Side-chain swaps in a nanobody modelled against a SpoIIAA family protein

The target is a SpoIIAA family protein from Reinekea, possibly a single domain of it.

Target sequence: MSQAEGAMSDVTVVVLPPRFDFQHHVVFTASYENFIANPTSSTLQLNFAQVTYLDTSALGMLMLLAKKNSASNASAGLVIVGAFGSCREMLEIANMSSYFDIR

Starting nanobody sequence (numbered sequentially, not by an antibody scheme): EVQLVESGGGLVQPGGSLRLSCAASGFILDFFLIAWFRQAPGKEREGVSGIRPGAGSTYYADSVKGRFTISSDNAKNTVYLQMNSLRPEDTAVYYCARGVGRRDLWSSPEYYTYWGKGTLVTVSS

Nothing here has been measured: every structure and every effect on binding comes from computational prediction.

The first design carries D30N in the binder's CDR1, and the modelled interface is plausibly as stable as before. Aspartate and asparagine both only graze target S70, so removing the charge changes little locally. Elsewhere, binder V100 loses its backbone hydrogen bond to target G77 and its packing against target D101, at no evident cost. The starting sequence remains the incumbent, the best design so far and the one on which the next swaps are made.

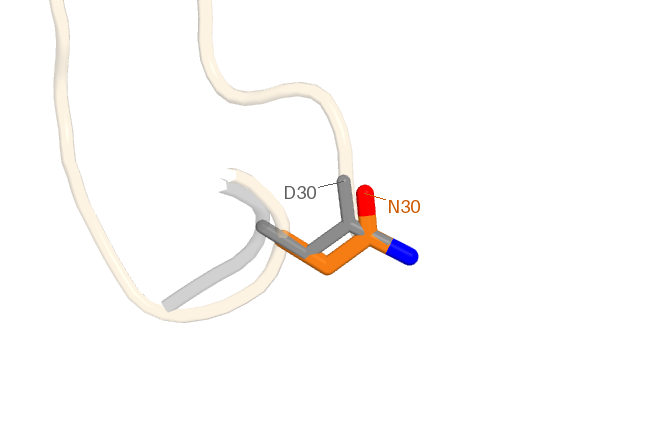
Close-up of D30N, with the old side chain in gray and the new one in orange; target residues, blue in these close-ups, are too distant to appear here. In every panel, a dashed line is a polar contact in that particular model; the text counts only contacts that most of the models share.

Binding-wise, the design combining F31S in CDR1 with R52L in CDR2 is predicted to be impaired. In the incumbent, F31 rests against the helical target residues A66, S70 and Y99, while R52 packs against target loop residue S75 and hydrogen-bonds to its backbone. Serine offers little surface in place of the ring, and a leucine side chain cannot donate a hydrogen bond. Either loss could be responsible, but the variant cannot be placed on the target with confidence, and both swaps are dropped.

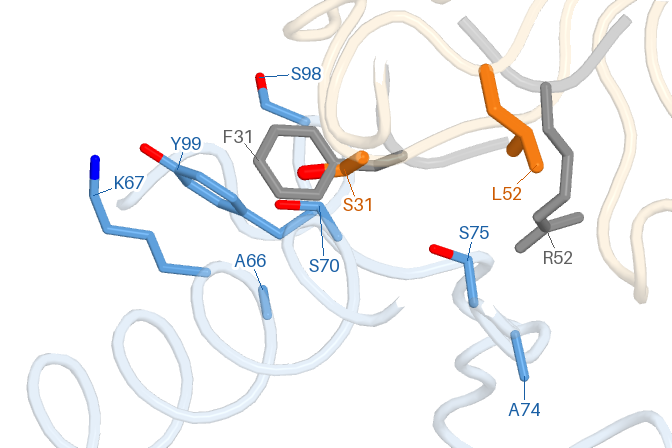
Close-up of F31S and R52L with target A66, K67, S70, A74, S75, S98 and Y99.

When it comes to F31Y together with Y114H in CDR3, predicted binding gets better. Y31 keeps the phenylalanine's contacts with target A66, S70 and Y99 and also reaches target K67. Tyrosine preserves the ring while adding a polar tip, which may suit a patch bordered by serine and lysine. H114, like the tyrosine before it, only skims target D101, and binder R52 gains a further hydrogen bond to target S75. The contacts change more at position 31 than at 114, but neither swap is tested alone. The design becomes the incumbent with both.

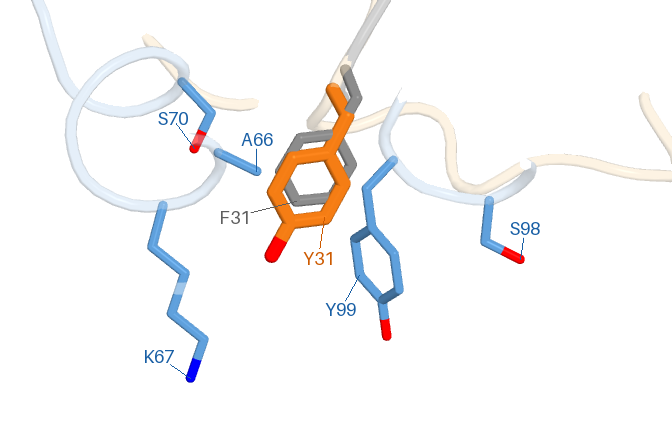
Close-up of F31Y with target A66, K67, S70, S98 and Y99.

It seems from the prediction that R103F, placed in the incumbent's CDR3, is inconsequential for binding. The arginine makes only glancing contact with target N73, whereas the phenylalanine packs against neighbouring A74. An alanine offers a ring little surface to bury, which may be why the new contact brings no clear benefit. The binder keeps R103.

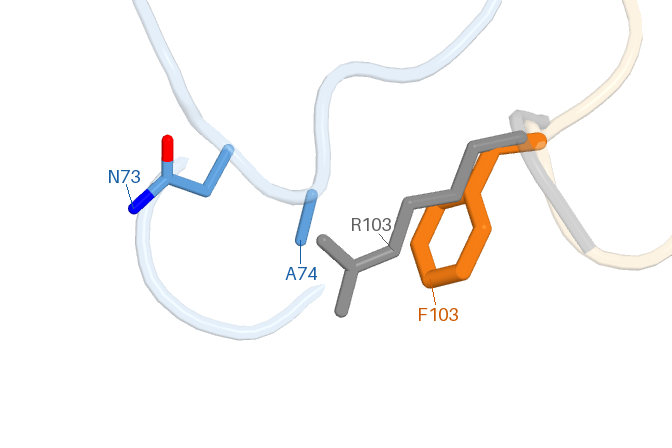
Close-up of R103F with target N73 and A74.

F32Y in CDR1, paired with S57V in CDR2, is expected to weaken binding greatly. Binder F32 lies against target S98, Y99 and F100, where a helix gives way to a loop, while S57 only brushes target N73. The variant has no reliable modelled position on the target. One possibility is that the snug site around F32 cannot accommodate a hydroxyl, which needs both room and a polar partner, although the valine may also contribute. The incumbent stands.

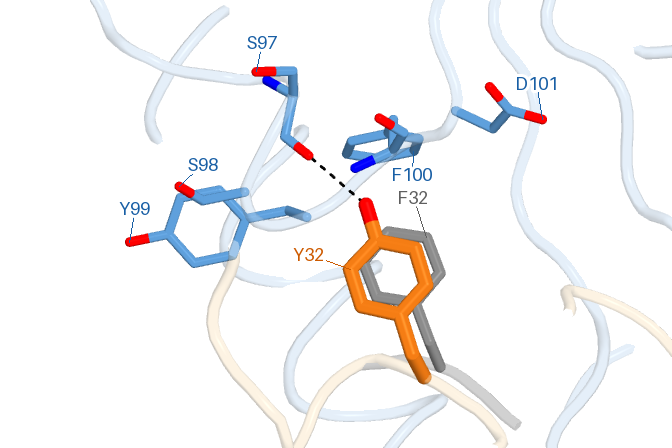
Close-up of F32Y with target S97, S98, Y99, F100 and D101.

After Y31H and the CDR2 swap G54L, predicted binding of the target deteriorates sharply. Histidine is a smaller, more polar ring than the tyrosine that covers target A66, K67, S70 and Y99. G54 sits at the edge of target S70 and A71, where leucine adds bulk and restricts the backbone. Lost packing and a crowded loop are both plausible causes, but no dependable complex emerges to distinguish them. Neither swap is kept.

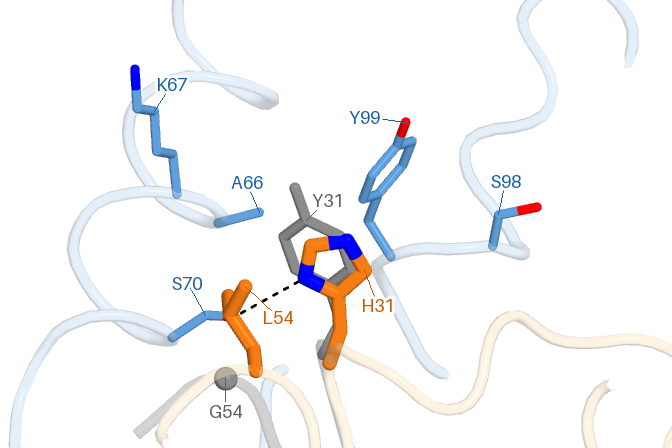
Close-up of Y31H and G54L with target A66, K67, S70, S98 and Y99.

With F27L and Y31D, both in CDR1, the modelled interface is plausibly much less stable. F27 has only slight contact with target S97 and S98, though its ring may help support the binder's own loop. At position 31, aspartate puts a short, charged side chain where a broad ring lay against the target's helices. Even with target K67 nearby as a possible partner, the prediction settles on no convincing arrangement. Loss of the Y31 ring is a likely cause, though not an isolated one, and the incumbent is unchanged.

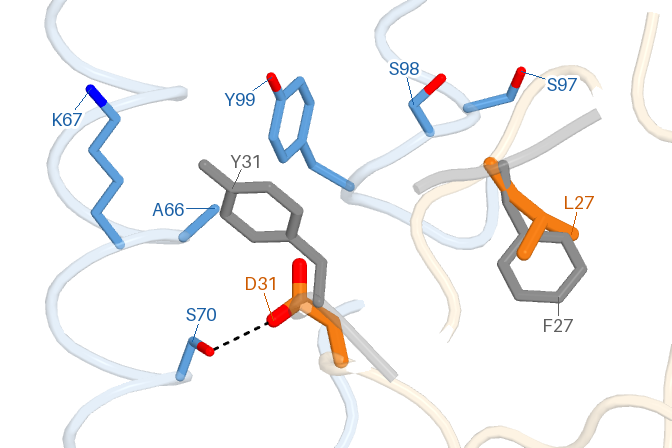
Close-up of F27L and Y31D with target A66, K67, S70, S97, S98 and Y99.

The design with F27W and S57D is, binding-wise, predicted to be severely impaired. Both original residues are peripheral, F27 beside target S97 and S98 and S57 beside target N73, yet the variant cannot be confidently docked. Those light contacts do not explain so large a loss. The bulkier tryptophan might distort CDR1, or the new charge might disturb CDR2. Both swaps are discarded.

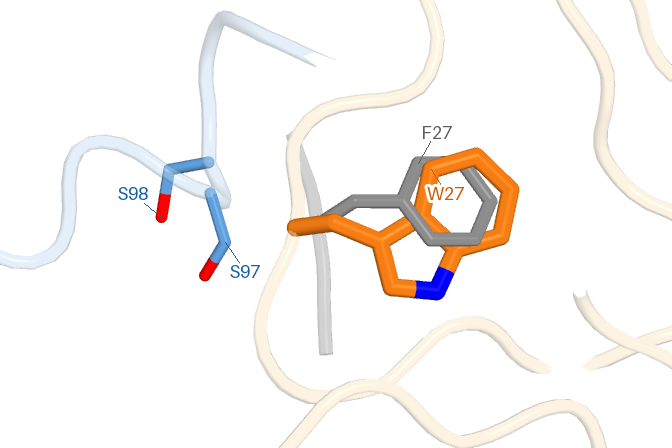
Close-up of F27W with target S97 and S98.

As for G26R with F32L, again both in CDR1, predicted binding gets far worse. Arginine brings a long, charged side chain to a position where glycine just reaches target S97 and S98. Leucine keeps position 32 hydrophobic but lacks the flat face that phenylalanine presents to target S98, Y99 and F100. The modelled placement is again unreliable. Taken with the F32Y design, this hints that the site selects for shape as well as hydrophobicity, although each result involves a second swap. The incumbent is retained.

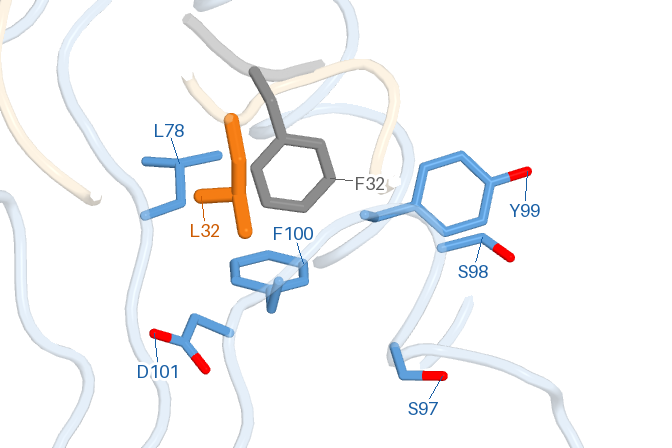
Close-up of F32L with target L78, S97, S98, Y99, F100 and D101.

D30N, now placed in the incumbent that carries Y31 and H114, seems inconsequential for predicted binding. As before, either side chain merely grazes target S70, which suggests that the charge here matters little to the target. The swap is not adopted.

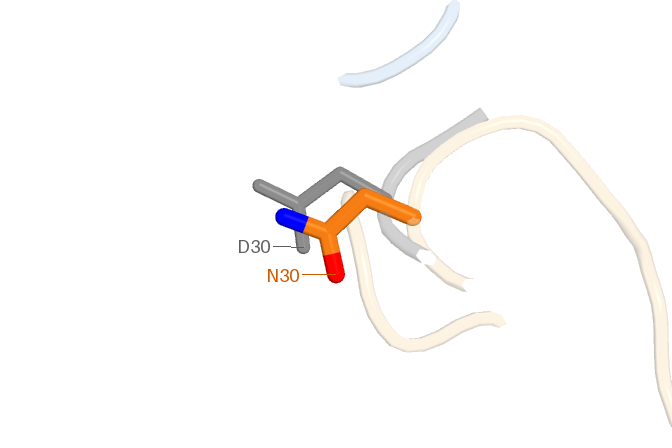
Close-up of D30N, with no target residue near enough to be drawn.

L29I combined with D30N is expected to improve binding. Neither leucine nor isoleucine at this CDR1 position has persistent contact with the target, and N30 remains at the fringe of target S70, so the contacts do not account for the gain. Because D30N alone makes no clear difference in the same background, the gain appears to need L29I, by itself or in concert with N30. Isoleucine branches closer to the backbone and might help hold the loop in a suitable shape. This design becomes the incumbent.

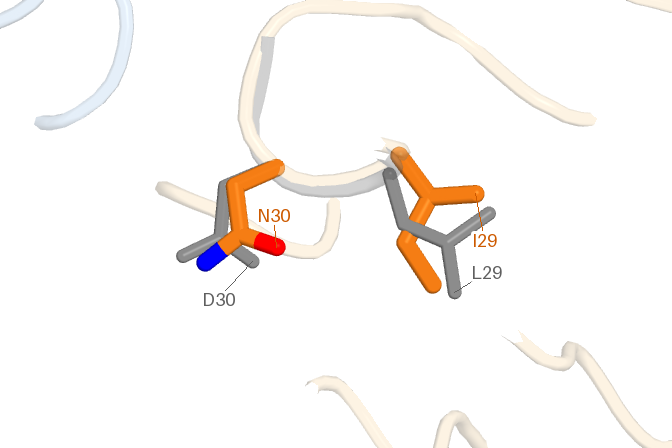
Close-up of L29I and D30N, with no target residue near enough to be drawn.

Predicted binding deteriorates after the CDR3 swaps R98K and G101A. Binder R98 forms a salt bridge with target D101, whereas K98 hardly reaches it. Lysine keeps the positive charge but is shorter and lacks arginine's broad hydrogen-bonding head. Binder G101 only skirts target S42, and the alanine that replaces it packs against target A76. The lost salt bridge is the more obvious explanation, though alanine could also constrain the loop. Neither swap is carried forward.

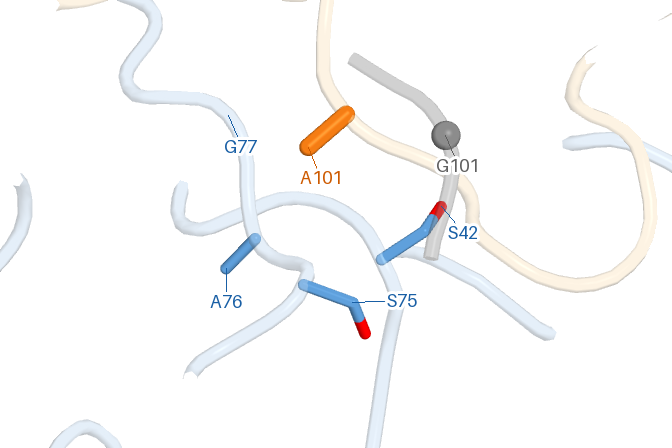
Close-up of G101A with target S42, S75, A76 and G77.

The modelled interface after F32Y and the CDR2 swap A55Q is plausibly far less stable. In the incumbent, F32 packs against target S98, Y99, F100 and D101, and the backbone of A55 hydrogen-bonds to the backbone of target S70. Glutamine could in principle keep that bond, but its longer side chain needs space. No trustworthy complex is obtained. F32Y has now accompanied a large loss with different partner swaps, which strengthens the suspicion against its hydroxyl without proving it. The incumbent stays.

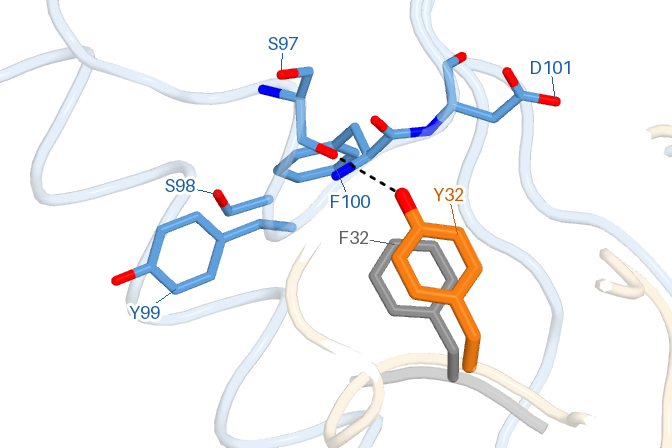
Close-up of F32Y with target S97, S98, Y99, F100 and D101.

In terms of predicted binding, the design with G54Q and the CDR3 swap L105A is impaired. Q54 packs against target S70, which glycine only approaches, but neighbouring binder A55 loses its backbone hydrogen bond to that same residue. A105 gives up the leucine's faint contact with target D10, while binder R102 gains a hydrogen bond to the backbone of target P39. A side chain at position 54 may push CDR2 out of place, a reading that also fits the G54L design, though a cost from L105A cannot be excluded. Both swaps are set aside.

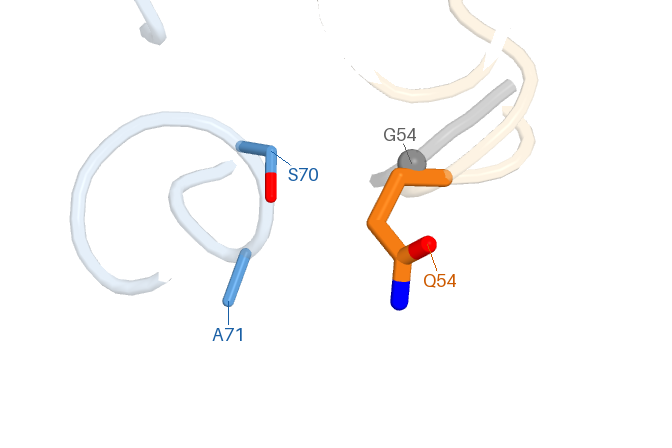
Close-up of G54Q with target S70 and A71.

With Y111L alone, in CDR3, predicted binding gets worse. Y111, which hydrogen-bonds to the backbone of target A7 in the starting complex, packs against and hydrogen-bonds to target loop residue D10 in the incumbent. Leucine is shorter, has no hydroxyl and makes no lasting contact with the target. This acidic site therefore appears to favor a side chain with both reach and a hydrogen-bond donor. Y111 is kept.

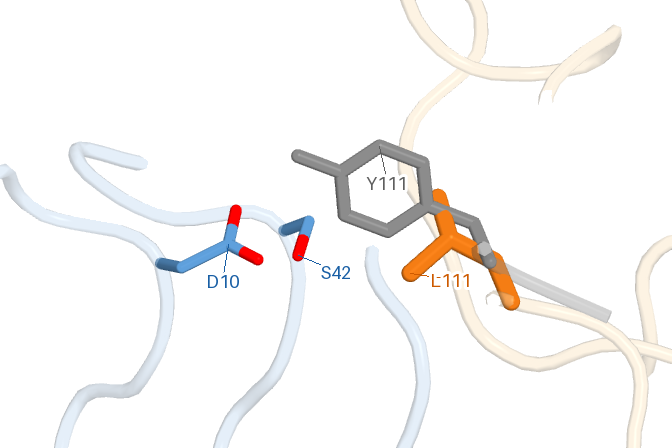
Close-up of Y111L with target D10 and S42.

G26S, when placed in the incumbent, seems to have no real effect on predicted binding. Serine, like glycine, only brushes target S97 and S98. A small side chain is apparently tolerated at this edge of CDR1 but finds nothing more to engage, and the binder keeps G26.

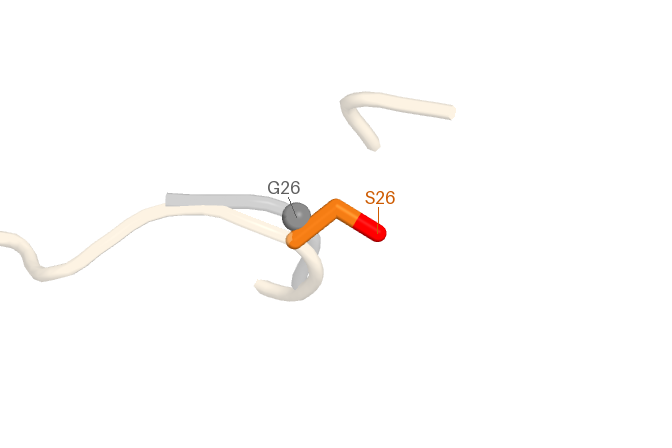
Close-up of G26S, with no target residue near enough to be drawn.

L105N is expected to improve binding. The leucine has only marginal contact with target D10, whereas asparagine hydrogen-bonds to target loop residue S42. Elsewhere, binder Y111 now packs against target S42, binder R52 packs against target A76, and binder R102 hydrogen-bonds to the backbone of target P39. That last bond also appears in the design containing L105A, so it may simply follow from removing the leucine. The bond to S42 is particular to asparagine among the residues tried, and suggests that a compact amide suits this polar loop. The design becomes the incumbent.

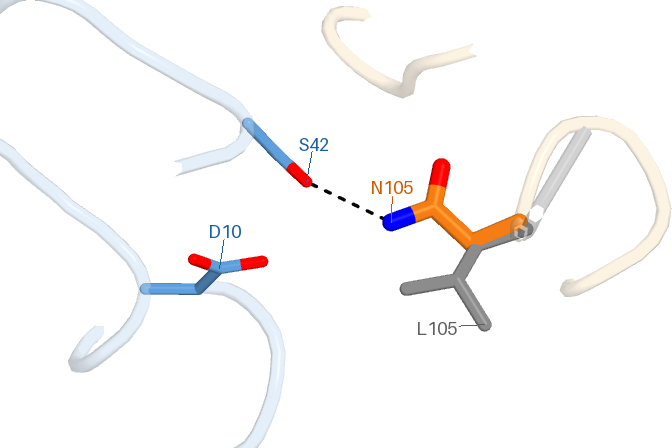
Close-up of L105N with target D10 and S42.

After R52I, predicted binding of the target deteriorates markedly. R52 hydrogen-bonds to target S75, including its backbone, and packs against S75 and A76. Isoleucine, short and nonpolar, is left with only a trace of contact with S75. The effect spreads, as binder F27 loses its packing on target S98 and binder Y111 its packing on target S42. This single swap suggests that the arginine helps seat the whole nanobody, consistent with the earlier loss in the design containing R52L. R52 is retained.

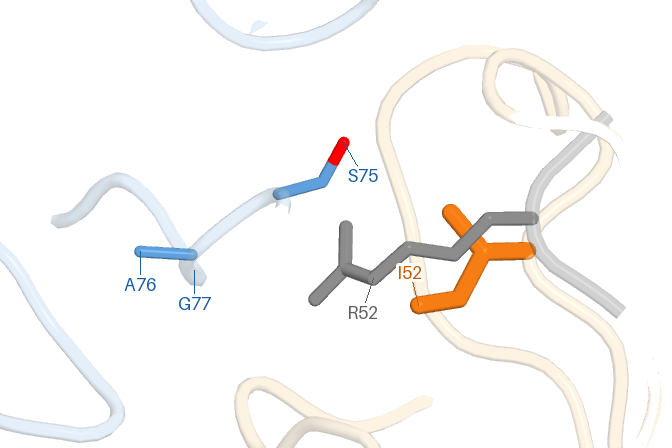
Close-up of R52I with target S75, A76 and G77.

The best design overall carries L29I, D30N, F31Y, L105N and Y114H. It is predicted to bind far better than the starting nanobody, and its interface is modelled with confidence.

Final nanobody sequence: EVQLVESGGGLVQPGGSLRLSCAASGFIINYFLIAWFRQAPGKEREGVSGIRPGAGSTYYADSVKGRFTISSDNAKNTVYLQMNSLRPEDTAVYYCARGVGRRDNWSSPEYYTHWGKGTLVTVSS

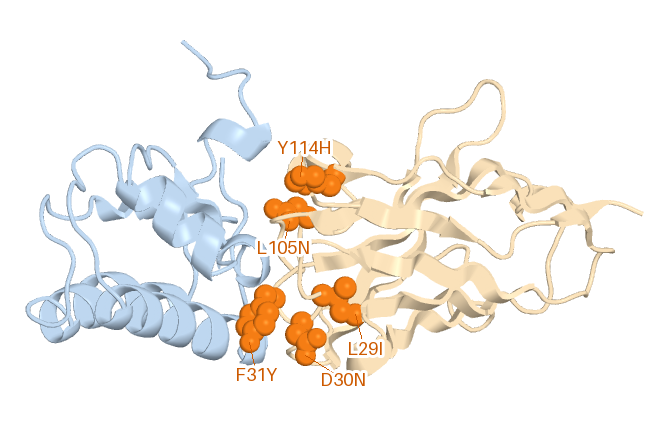
The whole final complex, with the target in pale blue, the binder in pale orange and the side chains that differ from the start as orange spheres.

On the target's helical surface, the predictions favor large rings from CDR1: tyrosine at binder position 31 against target A66, S70 and Y99, and phenylalanine at 32 against target S98 through D101. Beside them, binder F27 and I28 pack against target S98, and isoleucine at 29 may support the loop. Backbone hydrogen bonds join binder I28, A55 and V100 to target S98, S70 and G77 respectively, so preserving the shape of each loop is likely to matter.

On the target's loops, the predictions favor polar side chains of the right reach: arginine at binder position 52 for target S75, arginine at 98 for target D101, asparagine at 105 for target S42 and tyrosine at 111 for target D10, with binder R102 bonding to the backbone of target P39. Binder positions 26, 30 and 103 tolerate serine, asparagine and phenylalanine respectively, with no clear gain from any alone.

The clearest swaps to avoid are those that put an aliphatic residue in place of R52 or Y111. On the weaker evidence of paired swaps, the predictions also disfavor smaller residues at 31, lysine at 98, added bulk at 54 or 55, and the replacements tried for F27, F32 and S57.